# Designing a minibinder for the bacillithiol system redox-active protein YtxJ

Target, bacterial YtxJ: MVHSCKTLADFEQLQQNSYHKPVFLFKHSSICPVSSRAWQEFKQFLSANPTYEYWRVLAVEDRALSRQIAEICGVTHQSPQVILFHQGQAIWHQSHLYITSEALLQAVQSLIPSTR

Starting binder: QLDPRFQRFREALEPMLNAALRAGDDEAVEFIIRMMDDIDNALMQLPDDDDDDVGFYAFLEIYLRYVQQ

Folding the sequences together gives this model.
Amino acid sequence: MVHSCKTLADFEQLQQNSYHKPVFLFKHSSICPVSSRAWQEFKQFLSANPTYEYWRVLAVEDRALSRQIAEICGVTHQSPQVILFHQGQAIWHQSHLYITSEALLQAVQSLIPSTR
Amino acid sequence: QLDPRFQRFREALEPMLNAALRAGDDEAVEFIIRMMDDIDNALMQLPDDDDDDVGFYAFLEIYLRYVQQ
């Protein structure tokens, strides 16, 4: 399930949830065809990893919110972009065609202490 | 709601992106990516309560700079 981030309160909720489990936020541009391709990769990752939390924000339709998110996170907006949150903080982001299931997996695995 | 003129733009651009990807034309793909980033970021600077025409002209200005260089 992908939650819609439509308000600053929604964004604050996803930040709070990231204290309990990794949270991914997909910044989607409905005018960008690259974003559609990256969205398919994101959904494939979600299907294989359903226990993490997933959110989507519409960059153009909700542009004031998208601008606020970039300012709060200190992550310059790119279209498309995925941000990984942990303990209320944006700890990783990736953009464009680099948004792949493999990149998402590597990002979230970096939060798990190595078994060595 | 997204302005229908933006939807027409995306419908025109999607085949170009797909053709560039199939051809391995990394320069064309990079051109499209950079243009879309600039457009998205310019639109993000506009107020939510802006006139649809203001948003469309902001987009058009950037698009024309890219295609007329």

All structures and outcomes here are computed predictions, and none has been confirmed by experiment.

## 1. L17S

What does L17S, in the binder's first helix, do?

Prediction: A loss against the starting design, our first baseline. Leucine rests against target P33 and V34, while serine reaches only P33, probably leaving this nonpolar patch less covered. Binder D37 also loses contacts with target Q78, S79 and H96.

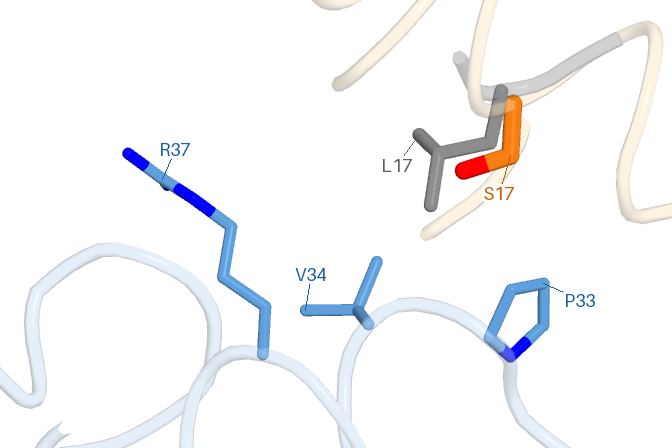
L17S near target P33, V34 and R37, with the old side chain gray, the new one orange and target residues blue. Each close-up shows one of several predicted models, with close polar atoms joined by dashes; the text counts only contacts that most of the models share.

## 2. D40H

How does D40H fare in the second helix?

Prediction: A large loss. Aspartate hydrogen-bonds to target S29 and S79, whereas the histidine candidate cannot be placed reliably on the target. The ring may fit poorly in this setting.

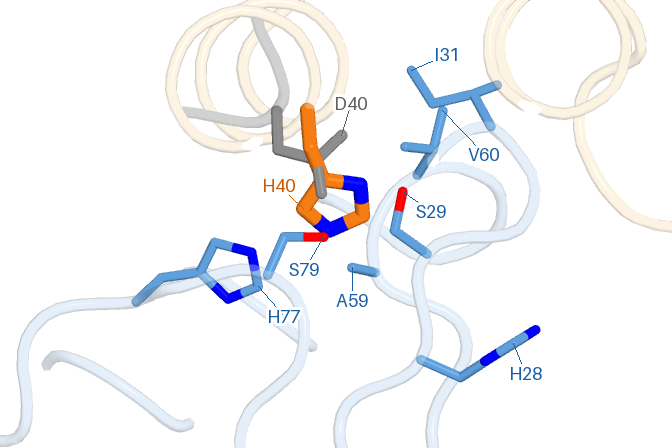
D40H overlaid on the earlier pose, near target S29, H77 and S79.

## 3. L17F

What if the swap at position 17 is L17F?

Prediction: A gain, making this the baseline. Phenylalanine keeps target P33 and V34 and extends to R37, suggesting that a broad nonpolar side chain suits the patch. Binder D40 gains a hydrogen bond to target H77, and binder D48 a salt bridge to target R67. D37 loses the same contacts as with serine, so those alone cannot explain either outcome.

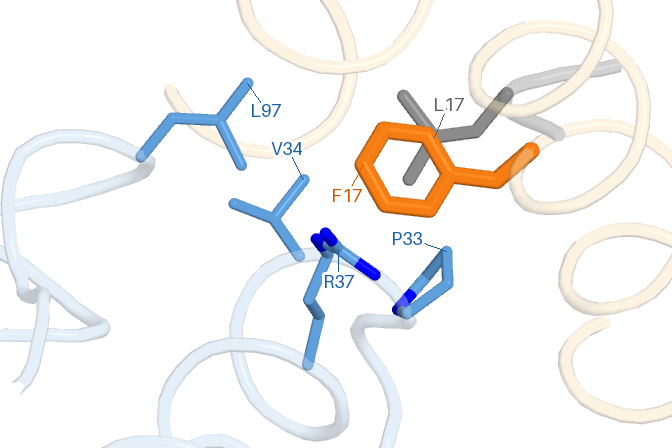
L17F beside target P33, V34 and R37.

## 4. M44D

What follows from M44D, late in the second helix?

Prediction: The result is a loss. Aspartate keeps the backbone hydrogen bond to target R67 and the contact with H77, but gives up methionine's packing against R63. Binder L43 also leaves target V60, so reduced nonpolar contact may be the cost.

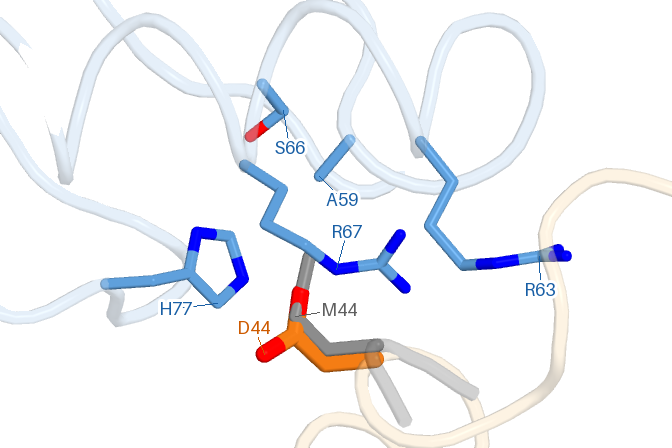
M44D near target R63, R67 and H77.

## 5. L46F

How does L46F play out in the loop after that helix?

Prediction: It brings a loss. The residue's backbone hydrogen bond moves from target R67 to R63, and binder D48 loses its salt bridge to R67. The ring adds no packing and may shift the loop.

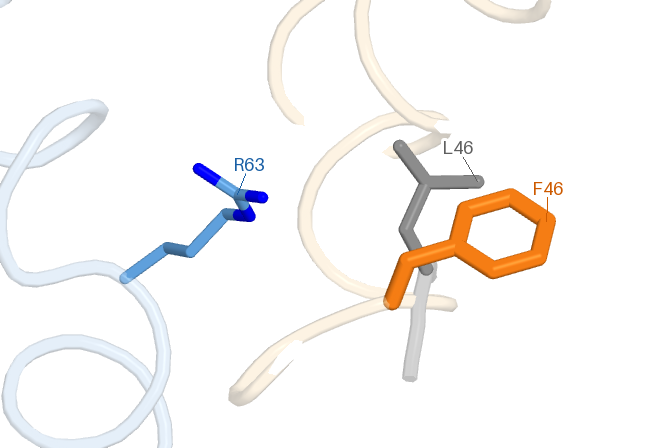
L46F with target R63.

## 6. M36F

What does M36F do in the second helix?

Prediction: Essentially no change, so the baseline stays. Phenylalanine keeps methionine's contacts with target I31 and C32 and adds P33, but binder L13 loses P33. One contact may simply replace the other.

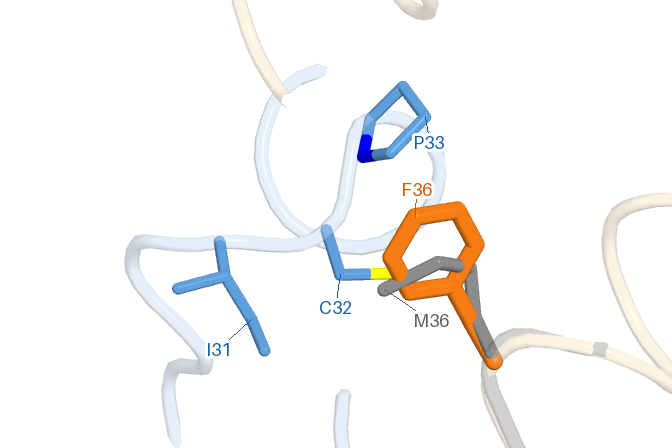
M36F beside target I31, C32 and P33.

## 7. E14W, L21Q and M36K

How do binder swaps E14W, L21Q and M36K work together?

Prediction: A large loss, with no dependable placement on the target. In the baseline, E14 lies against target P33, L21 against R37, and M36 against I31 and C32. Putting lysine's charge on a nonpolar patch could be costly, but no swap can be blamed individually.

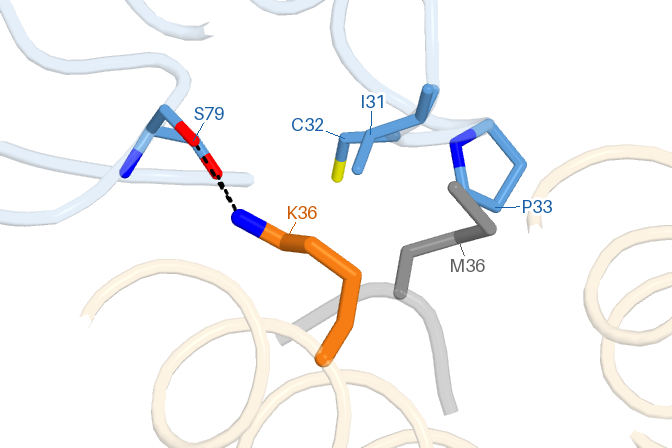
M36K near target I31, C32 and P33.

## 8. R10H, D40H and G55L

What comes of R10H, D40H and G55L, one in each binder helix?

Prediction: A large gain, and a new baseline. Binder H10 gives up arginine's hydrogen bond to the target S30 backbone and covers I31, C32 and P33. Binder H40 trades hydrogen bonds with target H77 and S79 for one with S29, and nestles against S29, C32 and S79. Binder L55 reaches target R63, where glycine had no lasting contact.

The broader packing may outweigh the loss of binder D48's salt bridge and its new proximity to the like-charged target D62. D40H alone fared badly in the starting design, so its effect appears to depend on the surrounding swaps.

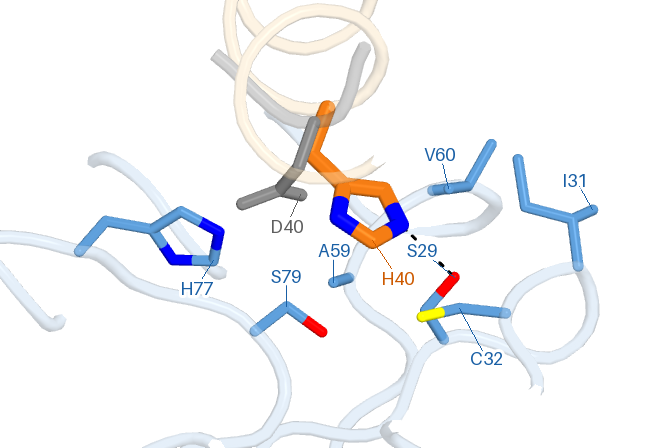
D40H among target S29, C32, H77 and S79.

## 9. V29I

What is the effect of V29I in the second helix?

Prediction: The candidate comes out about level and is not kept. Both side chains only graze target L97, so the extra carbon seems to find little to do.

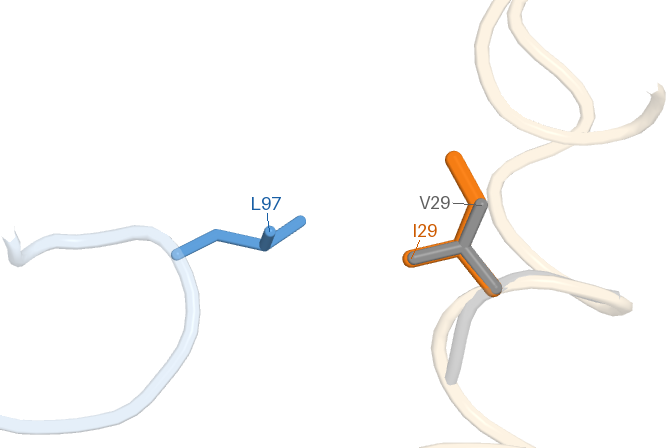
V29I with target L97.

## 10. L55Q

How does L55Q fare in the third helix?

Prediction: This is a loss. Both residues lie against target R63, and binder D48 even moves away from target D62, so the contacts do not explain it. Leucine may better suit the nonpolar stretch of arginine's side chain.

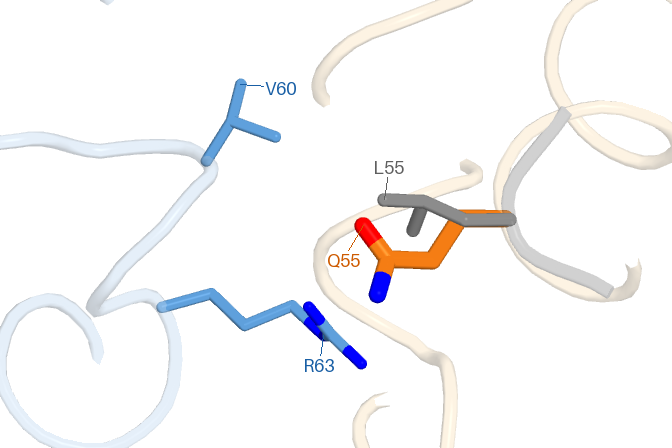
L55Q near target V60 and R63.

## 11. L13V, E14Q, H40Y and L43Q

What happens with binder swaps L13V, E14Q, H40Y and L43Q?

Prediction: Together they give a large loss. V13 and Q14 still touch target P33, and Q14 adds a hydrogen bond to its backbone. Y40 leaves target S29, C32 and S79 for A59, S66 and H77, while Q43 abandons target V60. Binder H10 and F17 also lose contacts. New hydrogen bonds apparently cannot replace the original fit, though the swaps' separate effects are unknown.

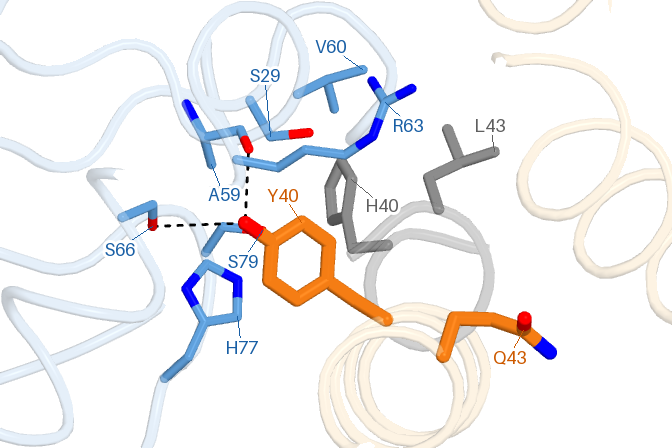
H40Y and L43Q near target S29, A59, V60, S66 and H77.

## 12. L46W

What does L46W do in the binder's loop?

Prediction: A large loss follows. Leucine's backbone hydrogen-bonds to target R63, but with tryptophan the binder's position becomes uncertain. Taken with L46F, this suggests that the loop accommodates aromatic bulk poorly here.

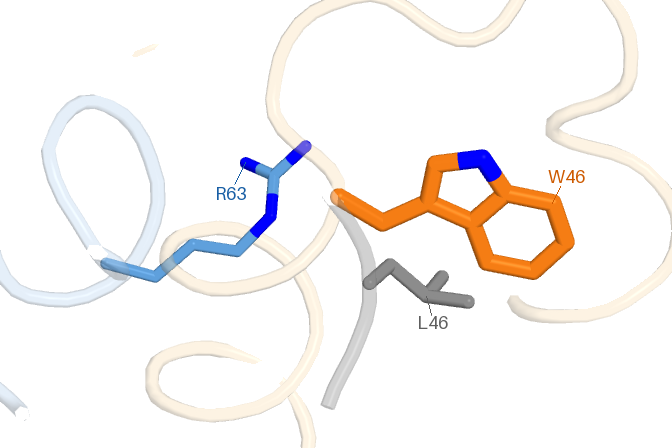
L46W overlaid on the earlier pose, with target R63.

## 13. L13Y, I33M and H40S

How does the binder respond to L13Y, I33M and H40S?

Prediction: With a large loss. Y13 only brushes target P33, where leucine packed. M33 keeps target L97 but loses V34 and H96. S40 lacks histidine's hydrogen bond to target S29 and scarcely reaches H77 and S79. Contact thins at all three sites, so any could contribute.

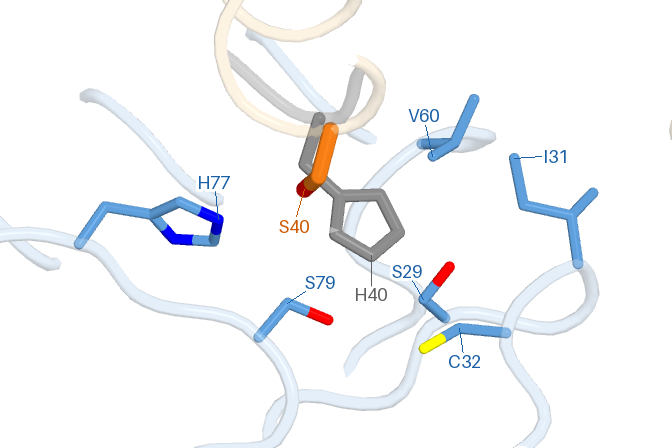
H40S near target S29, C32, H77 and S79.

## 14. Q1K, E11D, M36F and M44D

What do binder swaps Q1K, E11D, M36F and M44D do together?

Prediction: A gain, and all are carried forward. Positions 1 and 11 make no sustained target contact before or after. F36 again adds target P33 as binder L13 loses it, and binder F59 now meets target I31. D44 sheds methionine's packing but retains the backbone hydrogen bond to target R67.

On an earlier baseline, M36F was neutral and M44D a loss. Context seems to matter, and no single swap earns the credit.

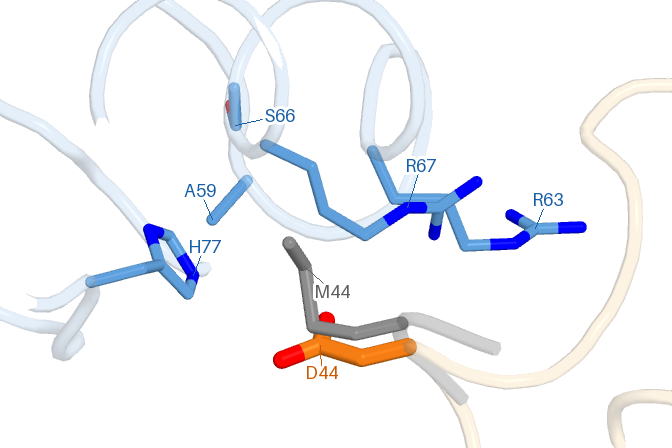
M44D near target R63, S66, R67 and H77.

## 15. D51T

What does D51T change in the binder's acidic loop?

Prediction: No appreciable gain or loss, and the baseline stands. Neither residue stays in contact with the target. Binder D48 loses a hydrogen bond to the target R63 backbone, with little apparent cost.

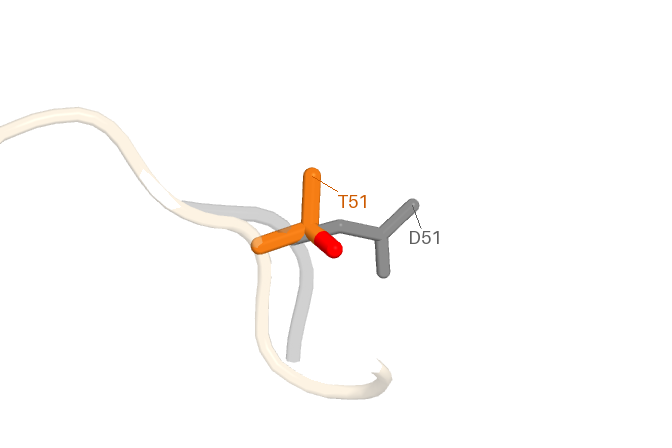
D51T, with no target residue close enough to draw.

## 16. D50E

How does the neighboring swap D50E fare?

Prediction: A gain, and it is kept. Either residue only skims target R63, so the effect is probably indirect. Binder N41 gains a hydrogen bond to target R67, while binder D44 exchanges its backbone hydrogen bond to R67 for packing and a salt bridge.

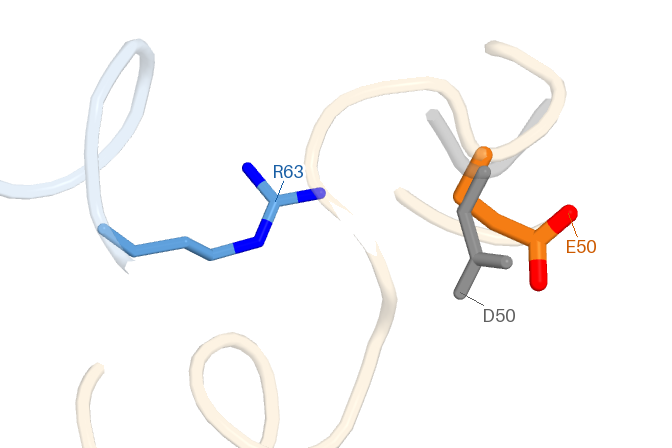
D50E with target R63.

## What the predictions favor

Candidate 16 is the best overall, a large predicted gain over the start. It carries Q1K, R10H, E11D, L17F, M36F, D40H, M44D, D50E and G55L.

Final binder: KLDPRFQRFHDALEPMFNAALRAGDDEAVEFIIRMFDDIHNALDQLPDDEDDDVLFYAFLEIYLRYVQQ

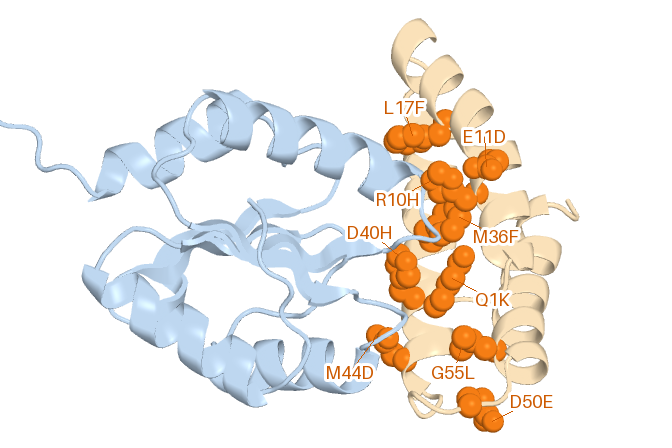
The final complex, with the target pale blue, the binder pale orange and changed side chains as orange spheres.

The predictions favor broad coverage of target I31, C32, P33 and V34, supplied by binder F6, H10, F17, I33 and F36. Phenylalanine at 17 has the clearest individual support, while methionine and phenylalanine both serve at 36. Nonpolar binder L21 and I33 cover target L97, and L2 and L43 cover target V60.

Beside target S29, C32 and S79, binder histidine 40 offers both packing and a hydrogen bond, though it is favored only alongside other swaps. Target R63 takes backbone hydrogen bonds from the binder's loop, and leucine is preferred to glutamine at binder 55. Target R67 pairs with polar binder N41 and acidic D44, an arrangement that appears with glutamate at 50.

In the binder, the predictions argue against serine at 17 and aromatic rings at 46. More tentatively, since these came in groups, they disfavor lysine at 36, serine or tyrosine at 40, and glutamine at 21 or 43.